The target is a PD-(D/E)XK nuclease family protein from Nanopusillaceae, and the sequence shown may be a single domain of it. Its site combines an exposed strand edge, a neighbouring hydrophobic surface and a helix near the N-terminus. The binder is a 64-residue minibinder. The structures here are computed rather than measured, as are the binding outcomes drawn from them.

Target sequence: MEINDIFVRVTDITDYIFCPRKVYLKRVLGYSEEDTEQKIFGSIVHSLFDKINEKEQEIIFNIKEFVEYEKILNLYENFLTELLEESIKEFEEQIKNLNLDKNDIKIRAYSYVIKDIEDRAKNVYNFMKENDLYGIELWEFLEPKIKTELDVTSLKYNIVGRIDRLEIYKKAYNTL

Starting binder: MDYELVFKDRSGRVAAVLEIEDGTVRARFDLSGSPDSRLNAAILAFIPQDREALEQVLDLYDRQ

Co-folded model of the target and the binder:
């Protein structure tokens, strides 16, 4: 497959199957969709998932001893609040330009992500309880480690994809 | 390092499983699910063939 310096996104493949003209407009003509509330909201949520993925180690490191599930959930929720503010600030100009309600965005984004946060907190609680691990050791051995809205690029095939949810289990150590 | 990577769609359905053993990748795809599951499986068919993409995924696991 030879693609002359053009990256094909997974959503482009799906769009091509259902709407080839949309893919042509996006990639060949250099046309991109205009900013909309839906696009900006999606970008905010994606940024928030990225920040959660990056910050989870720090959250878990703060679990120094056995705690109940609710304490772990509270740690995640505290960070979620901070990360959401950071994510919204990244798109502050777009929010202003479209005259969007910042508080409405915060409520909707929180509601969108809270189930993932609850799932992550439950996973950590169960793993901690089952293995009697805390702090850095809890993070190091945690299985599964969870990533959401994960962007992956294949330069070999010129494909960009977004993975909804990845769970990683460490089976055995090998030197690569 | 041997890994099992479980890829799920938004409904929580498993779309693909990649097993990495001694640098060898085996992949299983579930194409019977929703359109999103089939799409994820199609994306994932390329990751085992691209070491840099696979390392990108694993680097996110090992971020320290």
């Amino acid at each position: 497959m030879e693609i002359n310096d053009i990256f094909v996104r997974v959503t482009d493949i799906t769009d091509y199957i259902f709407c080839p003209r949309k893919v042509y407009l996006k990639r060949v003509l250099g046309y991109s969709e205009e900013d909309t509330e839906q696009k900006i909201f999606g970008s905010i949520v994606h940024s928030l998932f990225d920040k959660i993925n990056e910050k989870e180690q720090e959250i878990i490191f703060n679990i120094k001893e056995f705690v109940e599930y609710e304490k772990i959930l509270n740690l995640y929720e505290n960070f979620l609040t901070e990360l959401l503010e950071e994510s919204i600030k990244e798109f502050e100009e777009q929010i202003k330009n479209l005259n969007l309600d910042k508080n409405d965005i915060k409520i909707r984004a929180y509601s969108y992500v809270i189930k993932d946060i609850e799932d992550r907190a439950k996973n950590v609680y169960n793993f901690m309880k089952e293995n009697d691990l805390y702090g850095i050791e809890l993070w190091e051995f945690l299985e599964p480690k969870i990533k959401t809205e994960l962007d992956v690029t294949s330069l070999k095939y010129n494909i960009v994809g977004r993975i909804d949810r990845l769970e990683i289990y460490k089976k055995a150590y090998n030197t690569l | 390092m041997d890994y099992e990577l479980v890829f799920k769609d938004r409904s929580g359905r498993v779309a693909a499983v990649l097993e990495i053993e001694d640098g060898t990748v085996r992949a299983r795809f579930d194409l019977s699910g929703s359109p999103d599951s089939r799409l994820n499986a199609a994306i994932l068919a390329f990751i085992p063939q691209d070491r840099e993409a696979l390392e990108q995924v694993l680097d996110l696991y090992d971020r320290q």

At the start, the binder's first strand pairs with the target strand running from R165 to K171. Its first helix lies against target V10, T14, V152, Y157 and I159, and its C-terminal stretch reaches target L150 and I168. Each round tests a mutation on the reference, meaning the best design so far.

Round 1. Binder M1, at the tip of the chain, rests against target K170. Does M1L strengthen or weaken the modelled complex?

Prediction: It does neither, and the reference stays. L1 makes no steady contact with the target, which suggests that the methionine's packing was worth little.

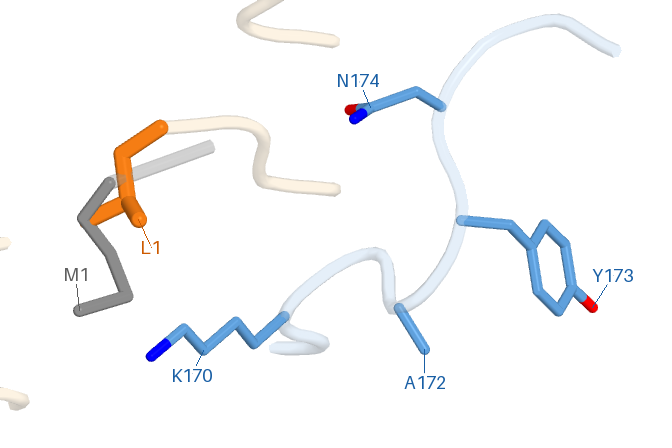
M1L with target K170, A172, Y173 and N174; in the close-ups the old side chain is gray, the new one orange and target residues blue. Each close-up shows one of several predicted models, with close polar atoms joined by dashes; a bond that most other predictions lack is treated as absent in the text.

Round 2. Binder D36, in the first helix, has no steady contact with the target. Does D36R hurt predicted binding?

Prediction: No, it helps, and the variant becomes the reference. R36 only grazes target D164. Replacing a negative charge with a positive one near this aspartate probably improves the electrostatics, even without a firm salt bridge.

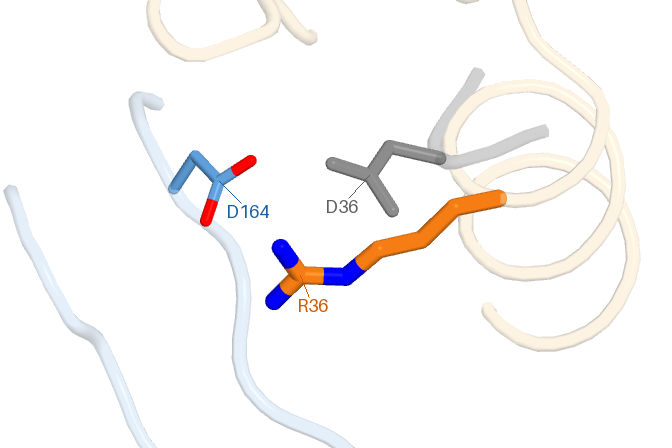
D36R with target D164.

Round 3. Binder F7, in the first strand, packs against target I163 and L166. Does F7H strengthen the binder's modelled hold?

Prediction: No, binding stays roughly where it was, so F7 is kept. H7 trades that packing for a hydrogen bond to the backbone of target R165. Binder K8 loses its backbone pairing with R165, while binder R36 and N40 settle against target D164. The gains and losses may cancel.

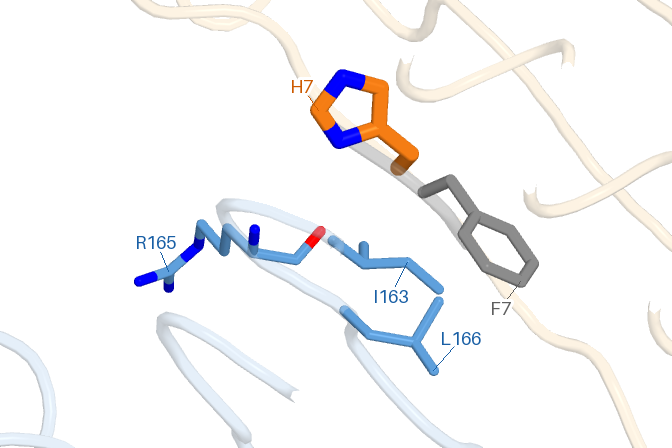
F7H with target I163, R165 and L166.

Round 4. Binder D59, in the C-terminal loop, brushes target K147. Is the D59E variant expected to bind more strongly than the reference?

Prediction: No, it is weaker, and D59 stays. E59 has no lasting target contact. The charge is unchanged, so the shorter side chain may fit the loop better, though so faint a contact explains little.

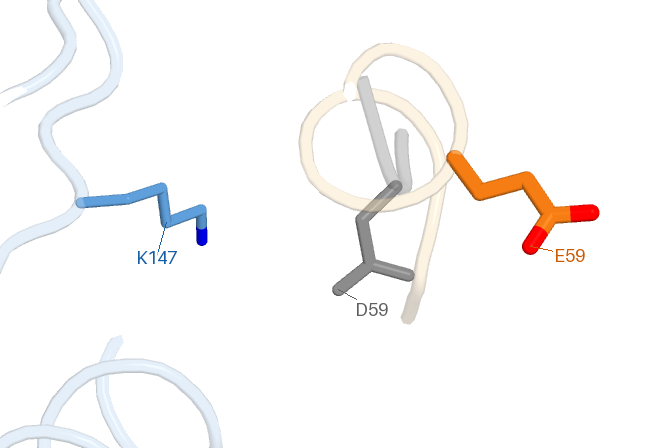
D59E with target K147.

Round 5. Binder I47, in the first helix, lightly touches target V152 and I163. For someone deciding whether to order I47Y, does it look better or worse than the reference?

Prediction: Neither, it binds about the same and is not adopted. Y47 just reaches target V152, while binder I43 loses its packing on target V10 and binder V57 on V152. The larger ring seems to be accommodated without adding useful contact.

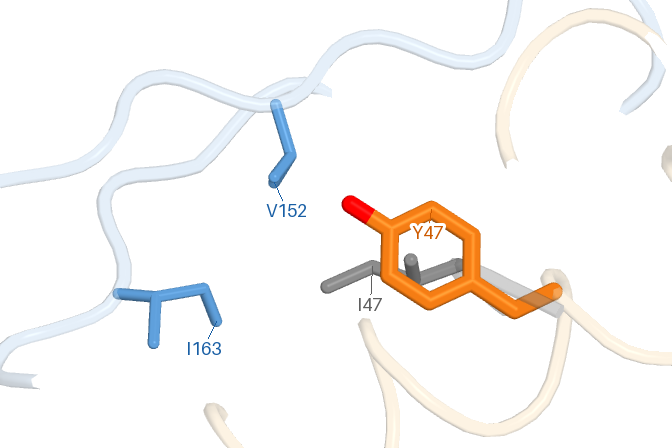
I47Y with target V152 and I163.

Round 6. Binder L39, in the first helix, sits against target I13 and T14. If L39N were the only difference from the reference, would predicted binding remain the same?

Prediction: Yes, about the same, and the reference is unchanged. N39 skims target V10, T11, T14 and R162. Binder R38 gains packing on target F18, and binder N40 hydrogen-bonds to the backbone of target D164, which may make up for the missing leucine.

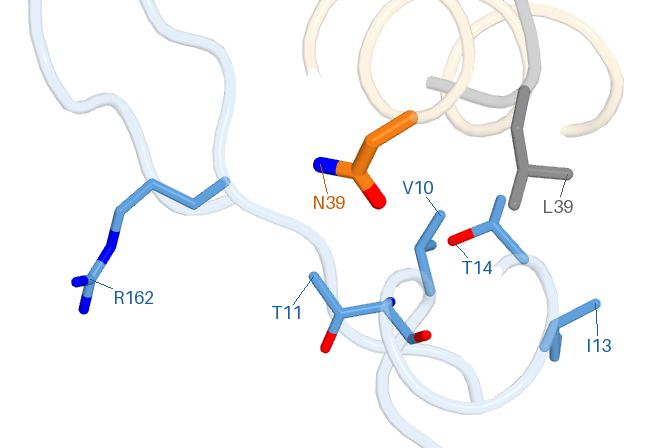
L39N with target V10, T11, I13, T14 and R162.

Round 7. Binder L5, in the middle of the first strand, packs against target I168. Does L5N strengthen or weaken the modelled complex?

Prediction: It weakens it greatly, so L5 stays. N5 lies against target L166 instead, and the binder shifts. Binder P35 and R36 reach target F18, but binder F46 leaves target I159 and binder Q49 leaves K156 and Y157. A polar amide is probably a poor partner for the hydrophobic side of the target strand.

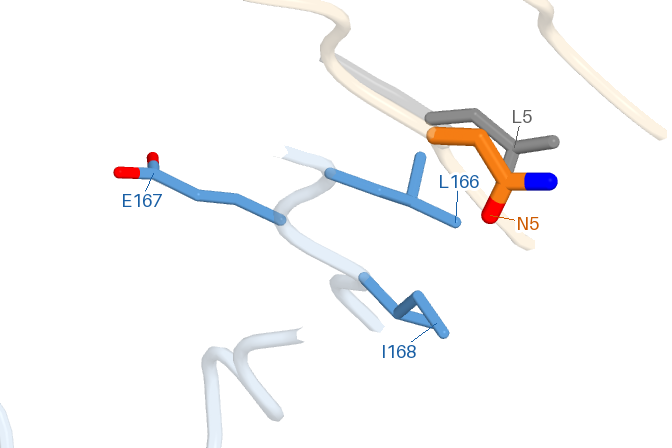
L5N with target L166, E167 and I168.

Round 8. Binder E4, in the first strand, pairs with target Y169 through backbone hydrogen bonding. Does E4F hurt predicted binding?

Prediction: Yes, it hurts, and E4 is retained. F4 keeps the pairing and adds packing against Y169, but the pose moves and binder A53 comes off target S154. Glutamate may suit this spot because target K171 is close, and the two form a salt bridge in the starting design.

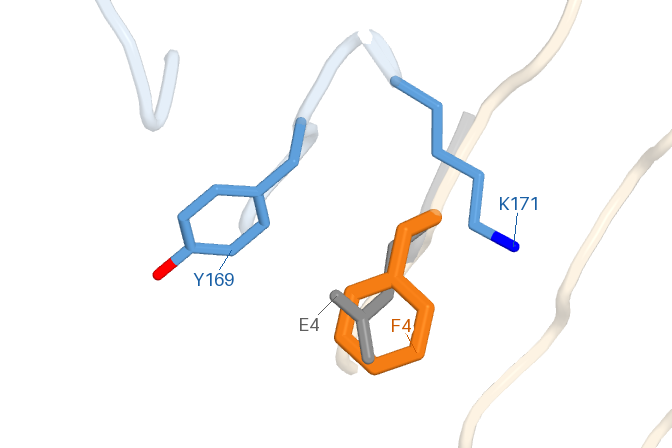
E4F with target Y169 and K171.

Round 9. In the reference, binder L39 still contacts target I13 and T14. Does L39F tighten the binder's modelled grip?

Prediction: No, binding stays about level, and leucine remains. F39 packs against target Y24 instead. Since asparagine also made little difference, this position appears to accept uncharged side chains of quite different sizes.

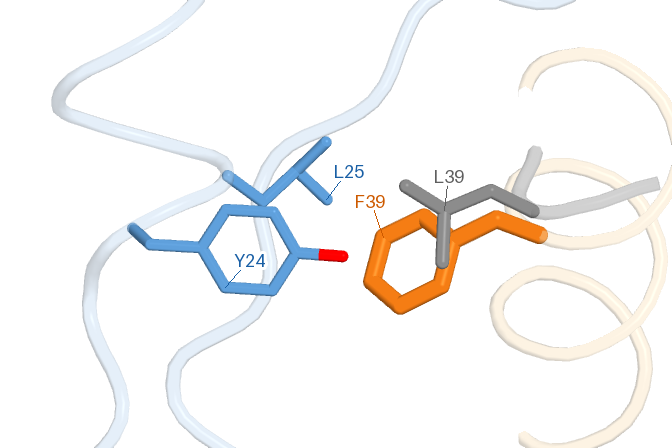
L39F with target Y24 and L25, the old binder laid onto the new pose.

Round 10. Binder I43, in the first helix, rests on target V10. Is the I43M variant expected to be a stronger binder than the reference?

Prediction: No, it is roughly equivalent and is set aside. M43 only brushes target I17 as the binder repositions. Binder F46 picks up target V152, S154 and G161, while binder R10 loses its salt bridge to target D164. The new arrangement seems to exchange one set of contacts for another of similar value.

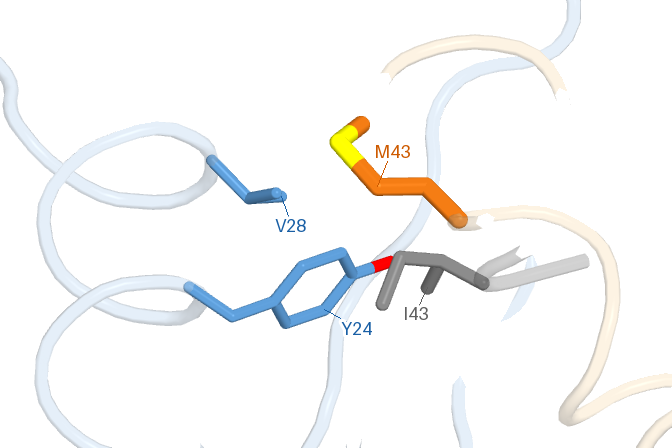
I43M with target Y24 and V28, the old binder laid onto the new pose.

Round 11. Binder F46, in the first helix, packs against target Y157 and I159. If the choice is between ordering F46M and the reference, does the variant look better or worse?

Prediction: Worse; binding drops, and F46 stays. M46 touches the same target residues, and some packing appears elsewhere, but the salt bridge from binder R10 to target D164 is lost. A rigid aromatic ring may fit against Y157 better than a flexible methionine does, although the contacts alone do not settle this.

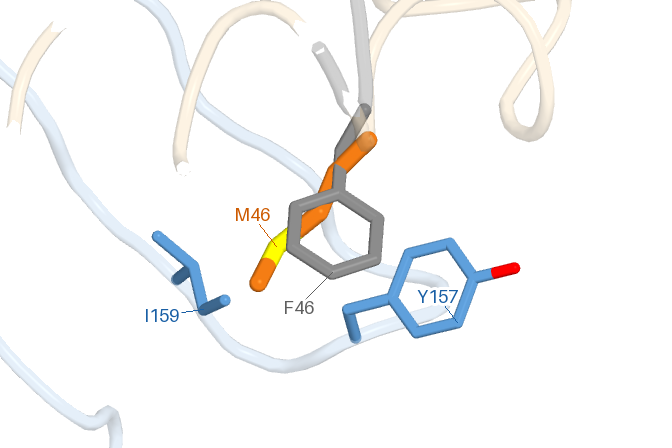
F46M with target Y157 and I159.

Round 12. Binder L5 lies against target I168 in the reference. With L5R as the only difference, would predicted binding remain the same?

Prediction: No, it would fall sharply, and leucine is kept. R5 packs against target L166 and I168 and hydrogen-bonds to the backbone of Y169, so contact is not lacking. The likely cost is placing a charge among hydrophobic side chains. Together with L5N, this points to a need for nonpolar chemistry here.

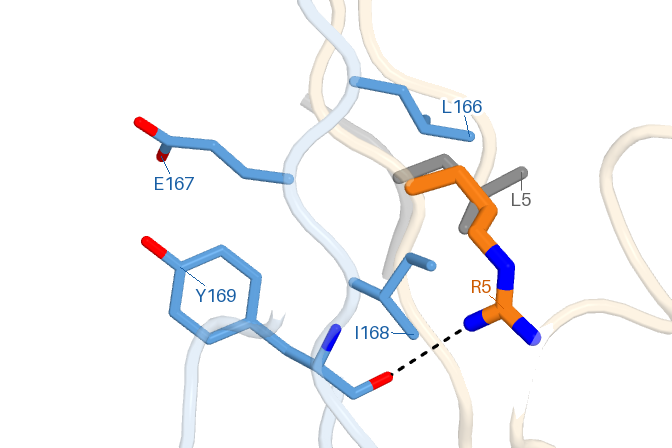
L5R with target L166, E167, I168 and Y169.

Round 13. Binder N40, in the first helix, makes no steady target contact in the reference. Does N40A strengthen or weaken the modelled complex?

Prediction: It weakens it a great deal, so N40 stays. A40 has no steady contact either. Binder L39 gains target I17 and binder A53 loses target S154, which hardly explains so large a drop. Asparagine hydrogen-bonds to target D164 in the starting design and some variants, so it may supply an intermittent bond that alanine cannot.

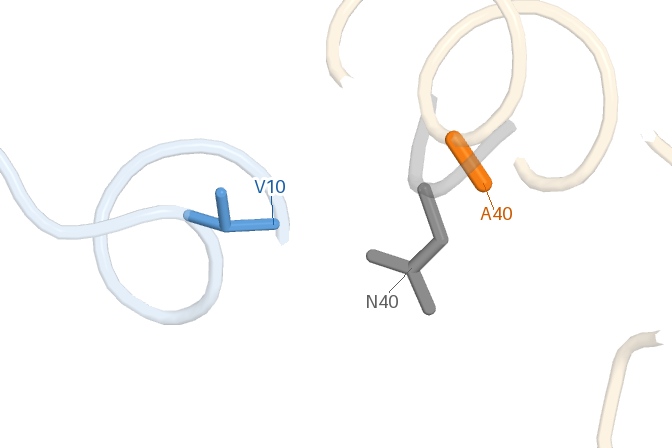
N40A with target V10.

Round 14. Binder I47 has only glancing contact with target V152 and I163. Does I47H hurt predicted binding?

Prediction: No, binding is essentially unchanged, and the reference holds. H47 packs against target Y157, and binder R36 and N40 hydrogen-bond to the backbone of target R162. In exchange, binder I43 leaves target V10 and binder F46 leaves I159. As with tyrosine, the interface appears to adjust around the ring at no net gain.

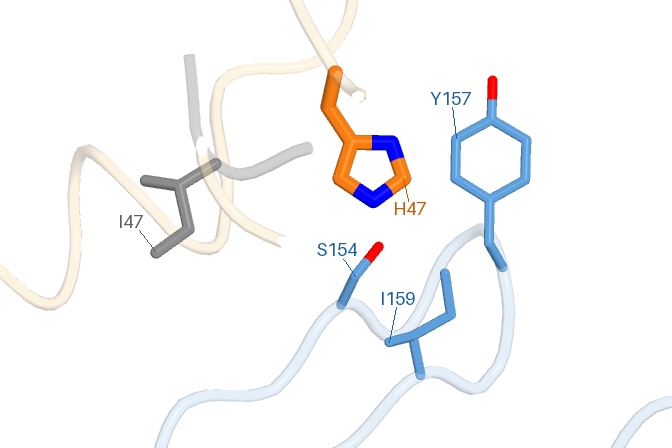
I47H with target S154, Y157 and I159, the old binder laid onto the new pose.

Round 15. Binder Y61, in the C-terminal loop, leans on target K170. Does Y61H strengthen the binder's modelled hold?

Prediction: Yes, by a large margin, and the variant, now D36R+Y61H, becomes the reference. H61 itself has no steady target contact. Instead, binder P35 packs against target F18, and binder R36 packs against target T14 and forms a salt bridge with D15. Binder R10 gives up target Y112 and E149, and binder F46 gives up I159. The benefit is probably indirect, with removal of the bulky tyrosine letting the binder's helix settle against the target's.

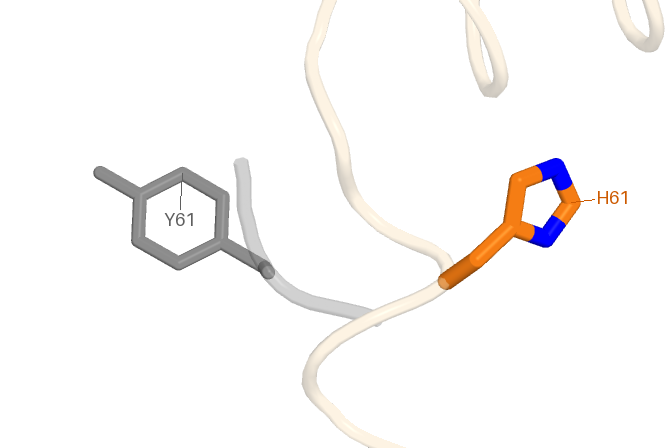
Y61H, the old binder laid onto the new pose, with no target residue close enough to be drawn.

Round 16. Binder L39 now packs against target T14, I17 and F18. Is the L39E variant expected to bind more strongly than the reference?

Prediction: No, it is far weaker, and L39 stays. E39 holds no steady contact and the binder shifts, with binder R36 pairing with target D164 and binder E4 coming off target K171. A negative charge probably suits neither this largely hydrophobic patch nor nearby target D15. Asparagine and phenylalanine were tolerated, but before Y61H, so the position may also have become more demanding.

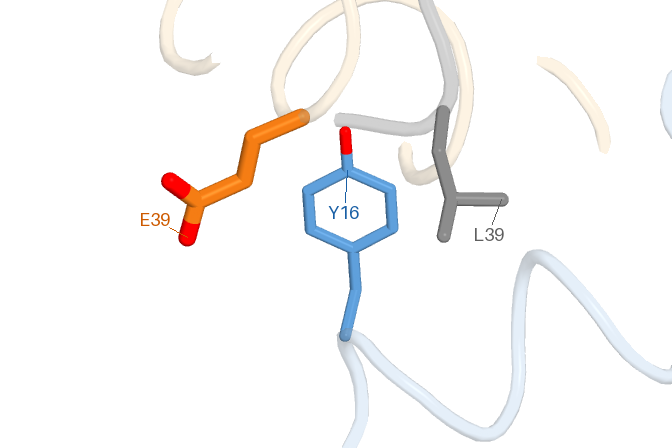
L39E with target Y16, the old binder laid onto the new pose.

Round 17. Binder V57, in the second helix, packs against target L150. For someone weighing an order of V57Y, does it look better or worse than the reference?

Prediction: Worse; binding declines, and V57 is retained. Y57 reaches target V152, I163 and L166, and binder D50 gains hydrogen bonds to target S154 and K156. However, binder R36 loses its packing on target T14, and binder I47 on T153 and S154. The large ring may prop the first helix out of its preferred position.

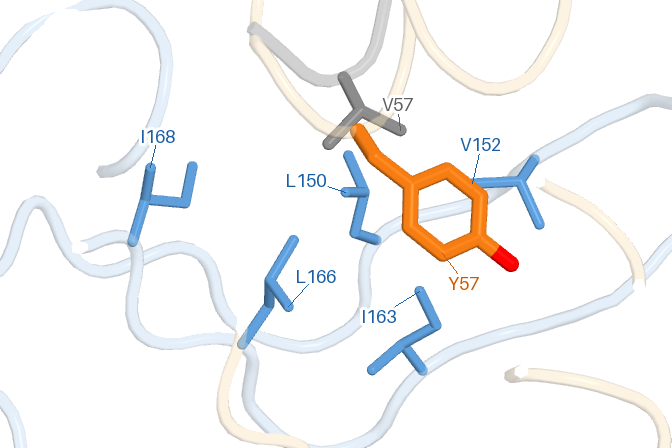
V57Y with target L150, V152, I163, L166 and I168.

The best design overall is D36R+Y61H. It is predicted to bind far better than the start, and its interface is modelled with confidence.

Final binder: MDYELVFKDRSGRVAAVLEIEDGTVRARFDLSGSPRSRLNAAILAFIPQDREALEQVLDLHDRQ

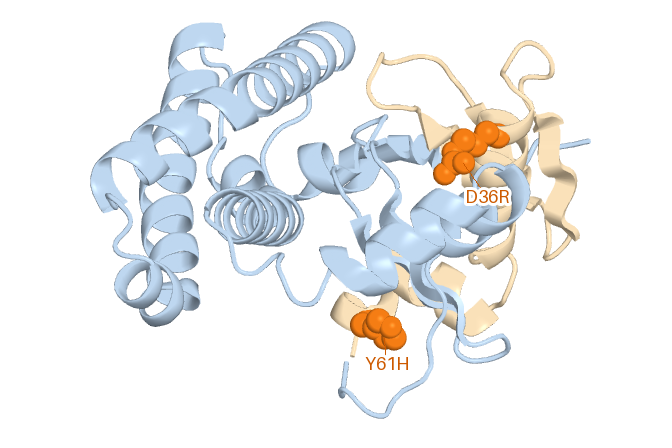
The whole final complex, with the target pale blue, the binder pale orange and the side chains that differ from the start as orange spheres.

The predictions favor a binder that pairs a strand with target R165 to K171 and lays a helix against target T14, D15, I17 and F18. On the binder's strand, they favor hydrophobic leucine at position 5, facing target I168, and glutamate at position 4, beside target K171. On its first helix, they favor arginine at 36 near the target's aspartates, an uncharged residue such as leucine at 39, asparagine at 40, and aromatic phenylalanine at 46 against target Y157. Toward its C-terminus, they favor compact valine at 57 on target L150, aspartate at 59 near target K147, and histidine over tyrosine at 61. Binder positions 1, 7, 43 and 47 tolerate the substitutions tried.

The changes the models most disfavor are a polar or charged side chain at binder position 5, glutamate at 39 and alanine at 40. Aromatic rings at 4 and 57, methionine at 46 and glutamate at 59 are also best avoided. Against this target, extra contacts at the mutated residue do not guarantee better predicted binding, and how the rest of the binder settles appears to matter at least as much.